# Reading a minibinder interface against Protein sidekick-1-like

The target was Protein sidekick-1-like from Percomorphaceae, possibly a single domain of it.

Target sequence: MDERLMLREEAPSAPPKNIVASGRTNQSIMVQWQPPPEPQLNGVLRGYVLRYRLAGLPGDYQEKNISSPETNYCLLKDLIIWTQYQIQVAAFTGAGLGVYSSPVTEYTLQGGARGTV

Starting binder: SNREIYERQLELLREVVAKELAKSSDPEVRRLWEEFYRETSRRIWDNMEADEAAEAARRRAAGQ

Structure prediction before any mutation:
């Protein structure tokens, strides 16, 4: 038996790093990140899960699954205009979903007048 | 038209808030969602009116 087969894969023990969210349109937010540090991957990186909800409100999370380890961005669409969301990202391996990042918050853009008052 | 987009936004907002209000009888939670609804409805309406005003201005300029 190959002794390397005795080591089991685990979920990542660190979140994706350097998470940045920016409003892209009045109904969308672009989210970008970097993979978790290699020592904390604990397995073969297979993708990410984003979860998001309205900031400051006790609502349910919506989720986006990204089954591509090479993808480090996601455009959240169909959002409410000029509204703040909180966003977290976690990586997953074959053993499951790792830890979520600390929340970042960002607004969708203001419509029409390009956000000016 | 942009008006249809904003009208869909108001409907989405109503659906989101109604769903969350149905889940809770806590008065403080309900107050937060009702305030969010009122404030966000106003923002959507203001954006719609600003878009329509900007479009009308562009049409007048393009009529040259």
């Amino acid at each position: 038996m190959d002794e390397r087969l005795m080591l089991r894969e685990e979920a990542p023990s660190a979140p994706p790093k350097n998470i940045v969210a920016s409003g892209r349109t009045n109904q969308s937010i672009m989210v970008q990140w970097q993979p978790p540090p290699e020592p904390q991957l604990n397995g073969v990186l297979r993708g990410y899960v984003l979860r998001y909800r309205l900031a400051g409100l006790p609502g349910d999370y919506q989720e986006k699954n990204i089954s591509s380890p090479e993808t480090n961005y996601c455009l959240l669409k169909d959002l409410i205009i000029w509204t703040q969301y909180q966003i977290q990202v976690a990586a997953f391996t074959g053993a499951g979903l790792g830890v979520y990042s600390s929340p970042v918050t960002e607004y969708t853009l203001q419509g029409g007048a390009r956000g000016t008052v | 038209s942009n008006r249809e987009i904003y009208e869909r936004q108001l409907e989405l907002l109503r659906e989101v808030v109604a769903k969350e209000l149905a889940k809770s009888s806590d008065p403080e939670v309900r107050r937060l969602w009702e305030e969010f609804y009122r404030e966000t409805s106003r923002r959507i309406w203001d954006n719609m009116e600003a878009d329509e005003a900007a479009e009308a201005a562009r049409r007048r300029a393009a009529g040259q």

All structures and changes in binding described here were predicted, not measured.

## 1. D51S

Asp51, in the binder's second helix, lay against target Gly112 and hydrogen-bonded to its backbone. With serine there, the variant ranked lower than the starting design. Ser51 kept no steady contact, probably because it was too short to reach that loop.

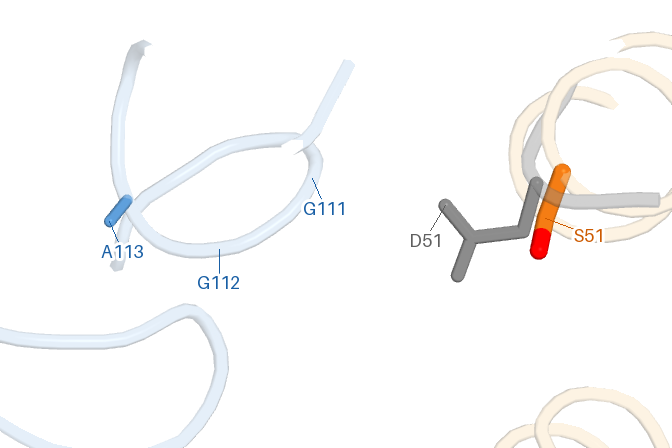
D51S beside target Gly111, Gly112 and Ala113, with the old side chain gray, the new one orange and target residues blue. These views use one predicted model apiece and draw its polar contacts as dashes; only those that persist from model to model count as bonds in the text.

## 2. V17G, K19E, K23R, N47Q

In the first helix, Val17 and Lys19 had no steady target partners, while Lys23 formed a salt bridge with target Asp60. Asn47, in the second, hydrogen-bonded to the backbone of target Gly111. The variant ranked far lower and could not be placed reliably on the target. Glycine may have weakened the helix, but no change was isolated.

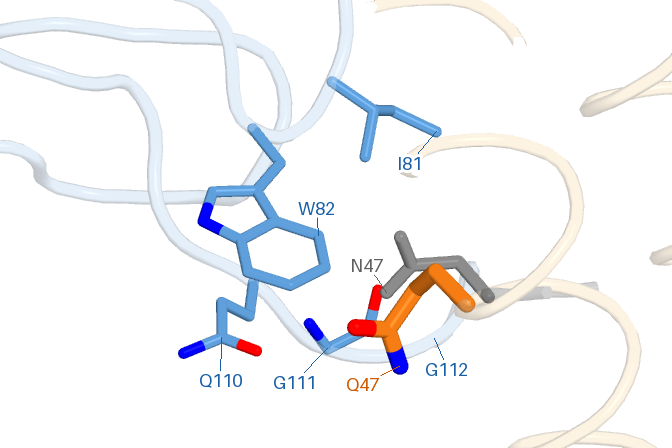
N47Q near target Ile81, Trp82 and Gly111.

## 3. N47L

This time Asn47, the partner of target Gly111, was changed alone. The variant ranked higher and became the best design so far. Leu47 settled against target Ile81 and Trp82, while the backbone hydrogen bonds from binder positions 47 and 51 disappeared. Covering these nonpolar side chains was apparently worth more than polar bonds, for which water competes.

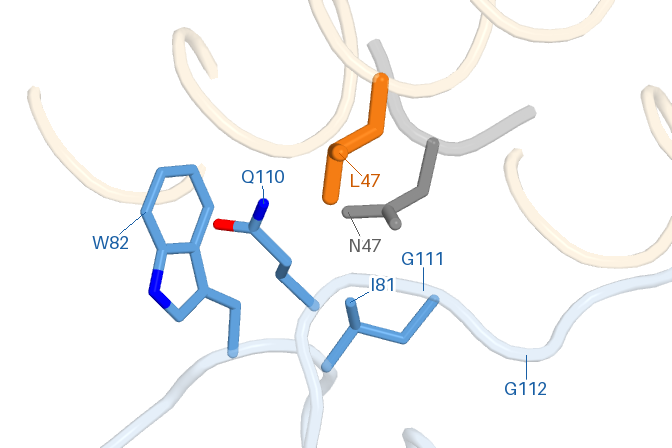
N47L with target Ile81, Trp82 and Gly111.

## 4. W33P, R43F, E55H, R58Q

Within the second helix, Trp33 covered target Leu54, Leu57 and Pro58, and Arg43 lay along target Trp82, hydrogen-bonding to its backbone. The binder's Glu55 and Arg58 had no lasting target contacts. This combination ranked far below the best design so far, with no dependable binding geometry. Proline disrupts helices and phenylalanine cannot donate arginine's hydrogen bond, so either could have contributed.

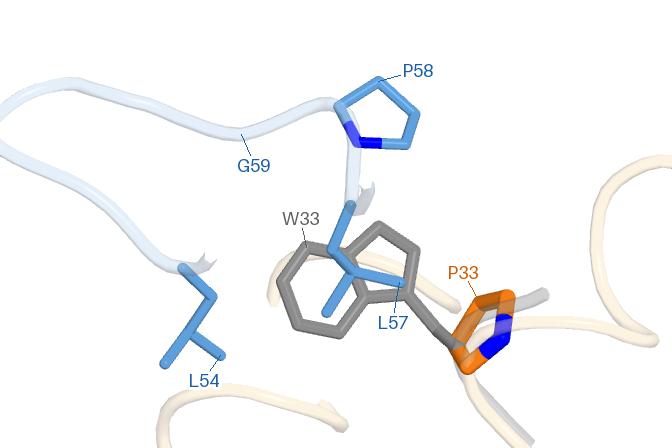
W33P beside target Leu54, Leu57, Pro58 and Gly59.

## 5. F36I, E55S

Phe36, a helical turn beyond Trp33, rested against target Leu54, Leu57 and Thr83. Binder Glu55 lay outside the interface. The pair ranked far lower, and its placement was uncertain. Isoleucine is hydrophobic too, but may not cover the surface that a flat ring does.

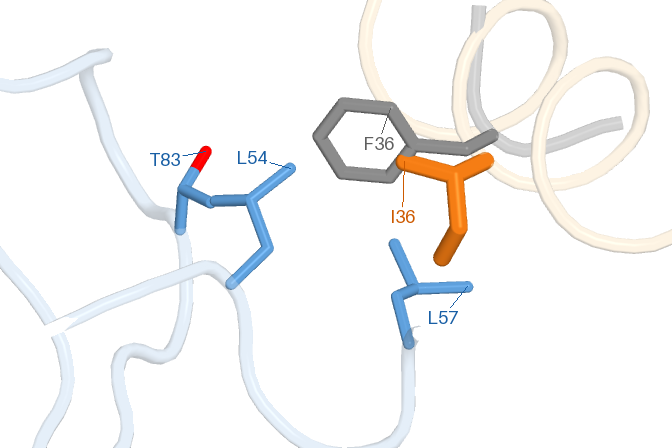
F36I with target Leu54, Leu57 and Thr83.

## 6. L13Y

Leu13, in the first helix, only grazed target Ile80. Tyrosine alone sent the variant far down the ranking. No reliable complex emerged to show why, though the bulky ring may have crowded the interface or the binder's own core.

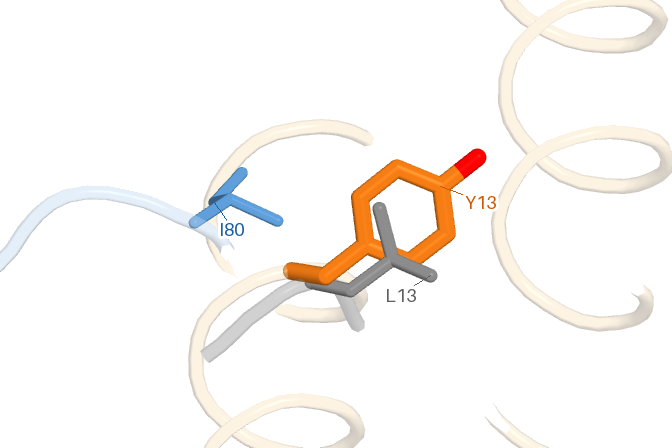
L13Y next to target Ile80.

## 7. L32F, F36L, E55G, R58Y

Binder Leu32 leaned on target Pro58, and Phe36 on target Leu54, Leu57 and Thr83. Binder Glu55 and Arg58 had no steady partners. The variant ranked far lower, without a trustworthy arrangement. A new ring at 32 apparently could not replace the one at 36, although the other changes clouded that reading.

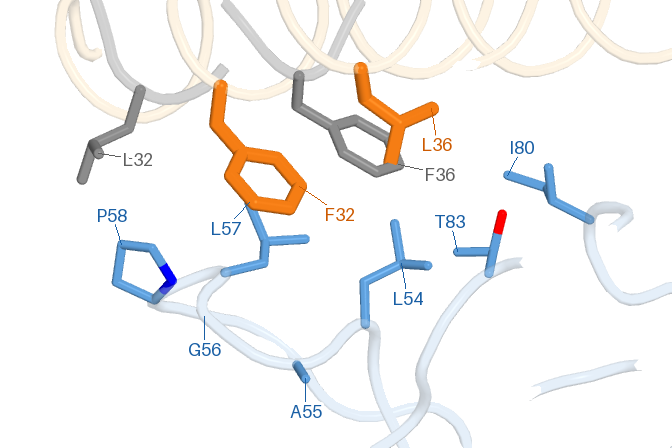
F36L and L32F near target Leu54, Leu57, Pro58 and Thr83.

## 8. W33V, D51M

Trp33 spanned target Leu54, Leu57 and Pro58, whereas Asp51 no longer held the target. The result ranked far lower. Val33 merely brushed target Leu57, Met51 found no partner, and the binder shifted, losing Gln9's hydrogen bond to the backbone of target Leu79. Valine was probably too small to fill the tryptophan's place.

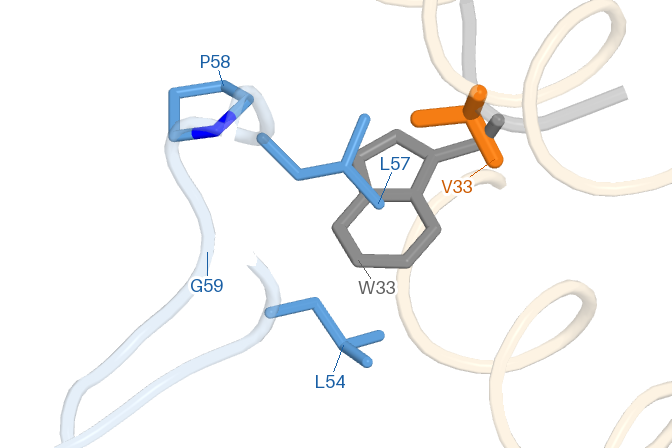
W33V with target Leu54, Leu57 and Pro58.

## 9. Q9V, W33T

Gln9, in the first helix, touched target Ile80 and Ile81 and hydrogen-bonded to the backbone of Leu79 and Ile81. Trp33 covered the patch around target Leu57. Replacing both gave a far lower rank and no credible placement. Shortening an interface side chain on each helix plausibly removed too much support.

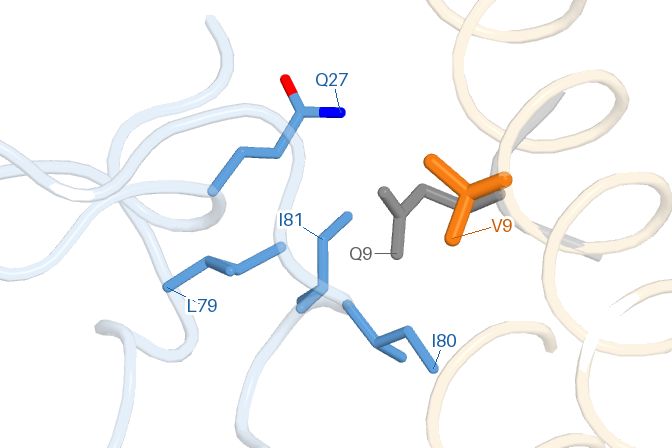
Q9V, with the variant laid onto the earlier design's pose, near target Gln27, Leu79, Ile80 and Ile81.

## 10. N2L, L32M, F36H, R43V

Asn2, at the binder's tip, skimmed target Gly115 and Thr116. Leu32 met target Pro58, Phe36 the patch around target Leu54, and Arg43 target Trp82. This variant fell far lower in rank, its position unresolved. Histidine's polarity may have suited the leucines poorly, and valine lacks arginine's reach, but the effects could not be separated.

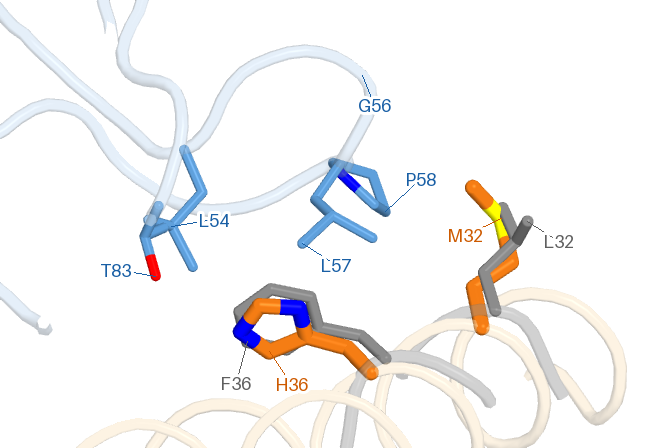
F36H and L32M beside target Leu54, Leu57, Pro58 and Thr83.

## 11. L12R, V16T, W33I, L47A

In the first helix, Leu12 sat against target Ile80 and Val16 lightly touched target Leu54. In the second, Trp33 covered the patch around target Leu57, and Leu47 met target Ile81 and Trp82. Together the changes ranked far lower and yielded no convincing complex. So much nonpolar surface went at once that little could be learned about any one position.

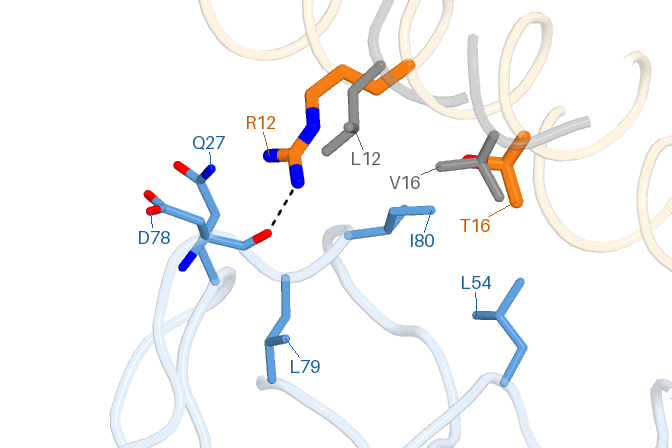
L12R and V16T near target Leu54, Asp78, Leu79 and Ile80.

## 12. V29A, T40V

In the second helix, Val29 rested on target Pro58, and Thr40 just reached target Ile80 and Thr83. The variant ranked higher, and both changes were carried forward. Ala29 touched Pro58 more lightly, while Val40 kept threonine's faint contacts, so the contacts did not explain the gain. Alanine favors helices, and valine trades a hydroxyl for a methyl beside Ile80; either might have helped.

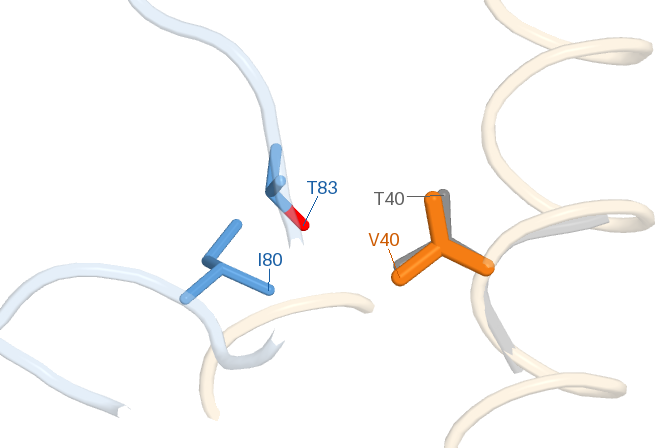
T40V with target Ile80 and Thr83.

## 13. L12R, F36L

Leu12 contacted target Ile80, and Phe36 contacted target Leu54, Leu57 and Thr83. The variant ranked far below the best design so far and could not be positioned with confidence. Loss of the ring at 36 was again a suspect, though not tested alone.

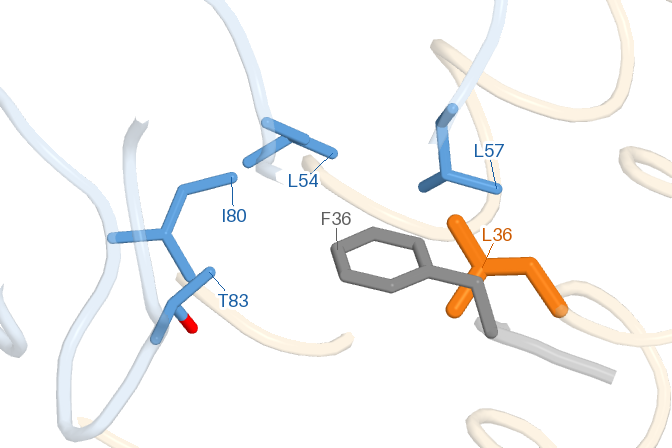
F36L beside target Leu54, Leu57, Ile80 and Thr83.

## 14. V40M, D51A

Val40 grazed target Ile80 and Thr83, and Asp51 had no steady partner. This pair ranked lower. Met40 extended its light contacts to target Ile81 and Trp82, while Ala51 stayed free. Binder Phe36 gained target Ile80, but Trp33 lost target Gly59, suggesting that the longer methionine disturbed the fit nearby.

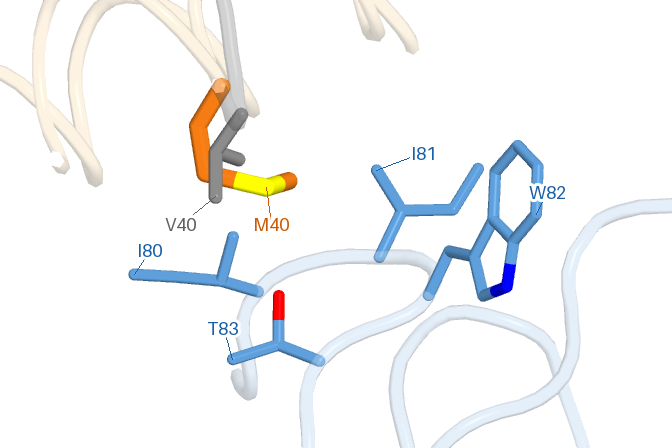
V40M among target Ile80, Ile81, Trp82 and Thr83.

## 15. Y6R, L13M, E20K, K23L

Along the first helix, Tyr6 lay on target Ile81 and Leu13 brushed target Ile80. Glu20 sat near the like charge of target Asp60, with which Lys23 formed a salt bridge. The variant ranked far lower.

Yet new contacts appeared. Arg6 hydrogen-bonded to the backbone of target Gly111, binder residues 2, 5 and 6 met target Ala113, and Met13 and Val16 pressed against target Ile80. Lys20 only skimmed Asp60, Leu23 lost the salt bridge, and Gln9 lost its backbone bonds to the target. The gains apparently did not offset the losses, though no single cause was clear.

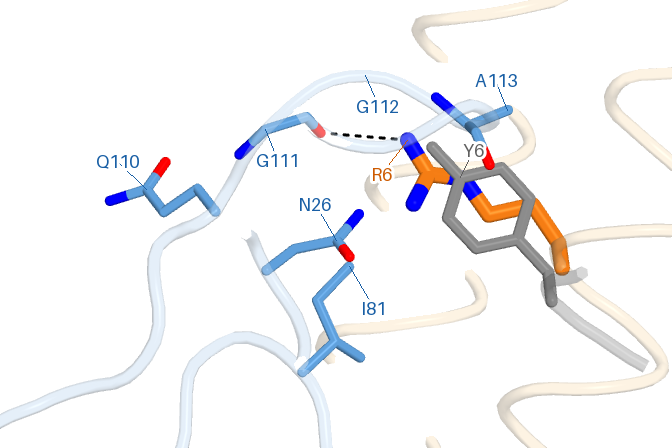
Y6R near target Ile81, Gly111 and Ala113.

## 16. I5F, L12R, R30S, D51A

Binder Ile5 lightly touched target Gln27, and Leu12 rested against target Ile80. Arg30 and Asp51 had no steady target contacts. The variant ranked higher, and all four changes entered the best design so far.

Arg12 formed a salt bridge with target Asp78 and hydrogen-bonded to the backbone of Asp78 and Leu79. Phe5 brushed target Asn26, Gln27, Ile81 and Gly112, while Ser30 and Ala51 stayed free. Val16 closed onto target Ile80, and Gln9 exchanged its backbone bonds for one to target Gln27. Arginine's charge and reach offered a plausible explanation, but its share was not isolated. The earlier L12R variants had also lost Trp33 or Phe36, which may have masked any benefit.

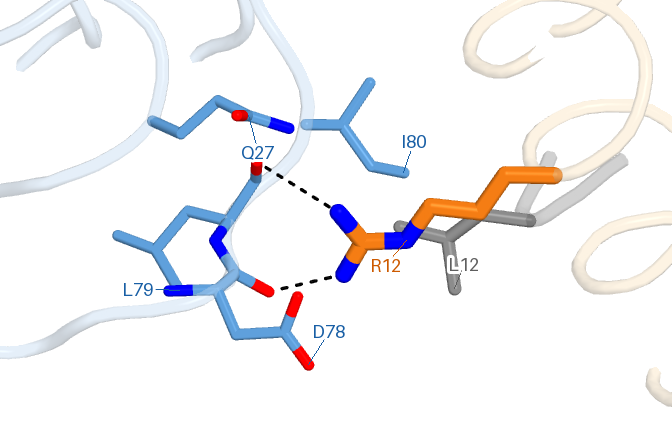
L12R with target Asp78, Leu79 and Ile80.

## 17. Q9I, E20A

Gln9 now hydrogen-bonded to target Gln27 and lay against Ile81, while Glu20 skirted target Gly59 and Asp60. The variant dropped far lower in rank, with no reliable placement. Isoleucine cannot make glutamine's side-chain hydrogen bond, a loss that may have outweighed any relief from removing a negative charge near Asp60.

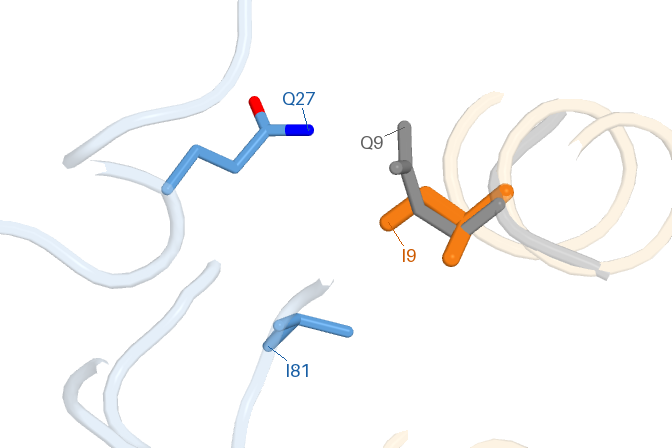
Q9I, with the variant laid onto the earlier design's pose, beside target Gln27 and Ile81.

## 18. Y6F, A29L, F36V, L47I

Tyr6 grazed target Ile81, Gly112 and Ala113, and Ala29 grazed target Pro58. Phe36 held its patch around target Leu54, and Leu47 met target Ile81, Trp82 and Gln110. This set ranked far lower and left the complex uncertain. All the new residues were hydrophobic, which suggested that shape mattered too, perhaps most at 36.

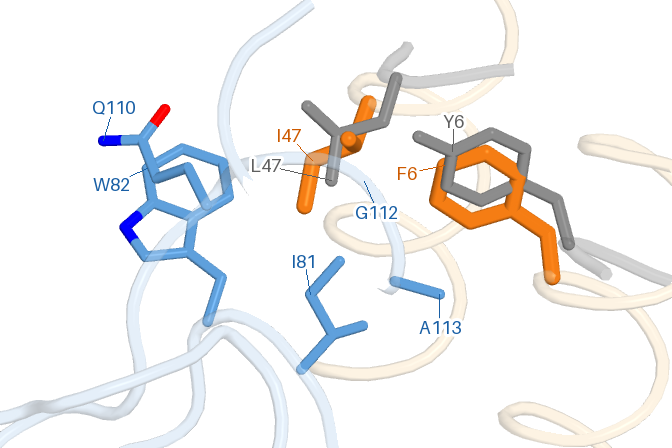
L47I and Y6F near target Ile81, Trp82, Gln110 and Ala113.

## 19. F5Y, R43V

Phe5 made light contacts around target Gln27 and Ile81, and Arg43 lay along target Trp82, bonded to its backbone. The variant ranked far lower, and no dependable arrangement was found. Valine could reproduce neither arginine's length nor its hydrogen bond, although tyrosine's added hydroxyl could also have contributed.

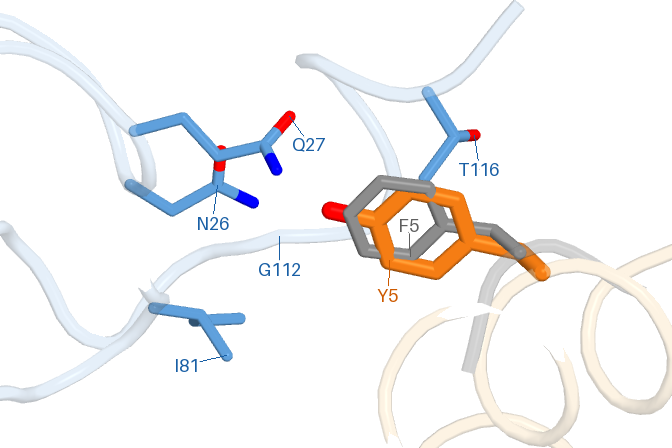
F5Y, with the variant laid onto the earlier design's pose, near target Asn26, Gln27, Ile81 and Gly112.

## What this target wants

Variant 16 was the best overall, carrying I5F, L12R, V29A, R30S, T40V, N47L and D51A. It ranked far higher than the start and had a confidently predicted interface.

Final binder: SNREFYERQLERLREVVAKELAKSSDPEASRLWEEFYREVSRRIWDLMEAAEAAEAARRRAAGQ

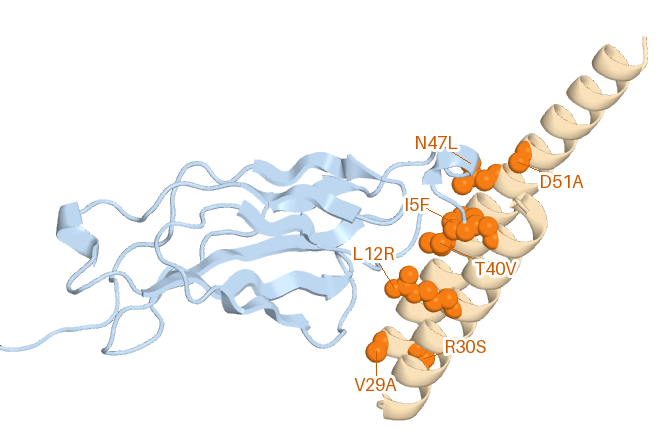
The final complex, with the target pale blue, the binder pale orange and side chains that differ from the start as orange spheres.

The predictions favored large aromatics, Trp33 and Phe36, over the target patch around Leu54 and Leu57. Every variant replacing either ranked far lower, though always with other changes present. They also favored nonpolar cover for target Ile80, Ile81 and Trp82, supplied by binder Val16, Ile44 and Leu47. Leucine at 47 was the only gain traced to a single change.

Around these patches, the favored design used long polar side chains: Gln9 to target Gln27, Arg12 to target Asp78, Lys23 to target Asp60, and Arg43 to the backbone of target Trp82. The predictions argued against tyrosine at binder position 13 and, less directly, against methionine at 40, short branched residues at 9 or 43, and any shrinking of the aromatics at 33 and 36.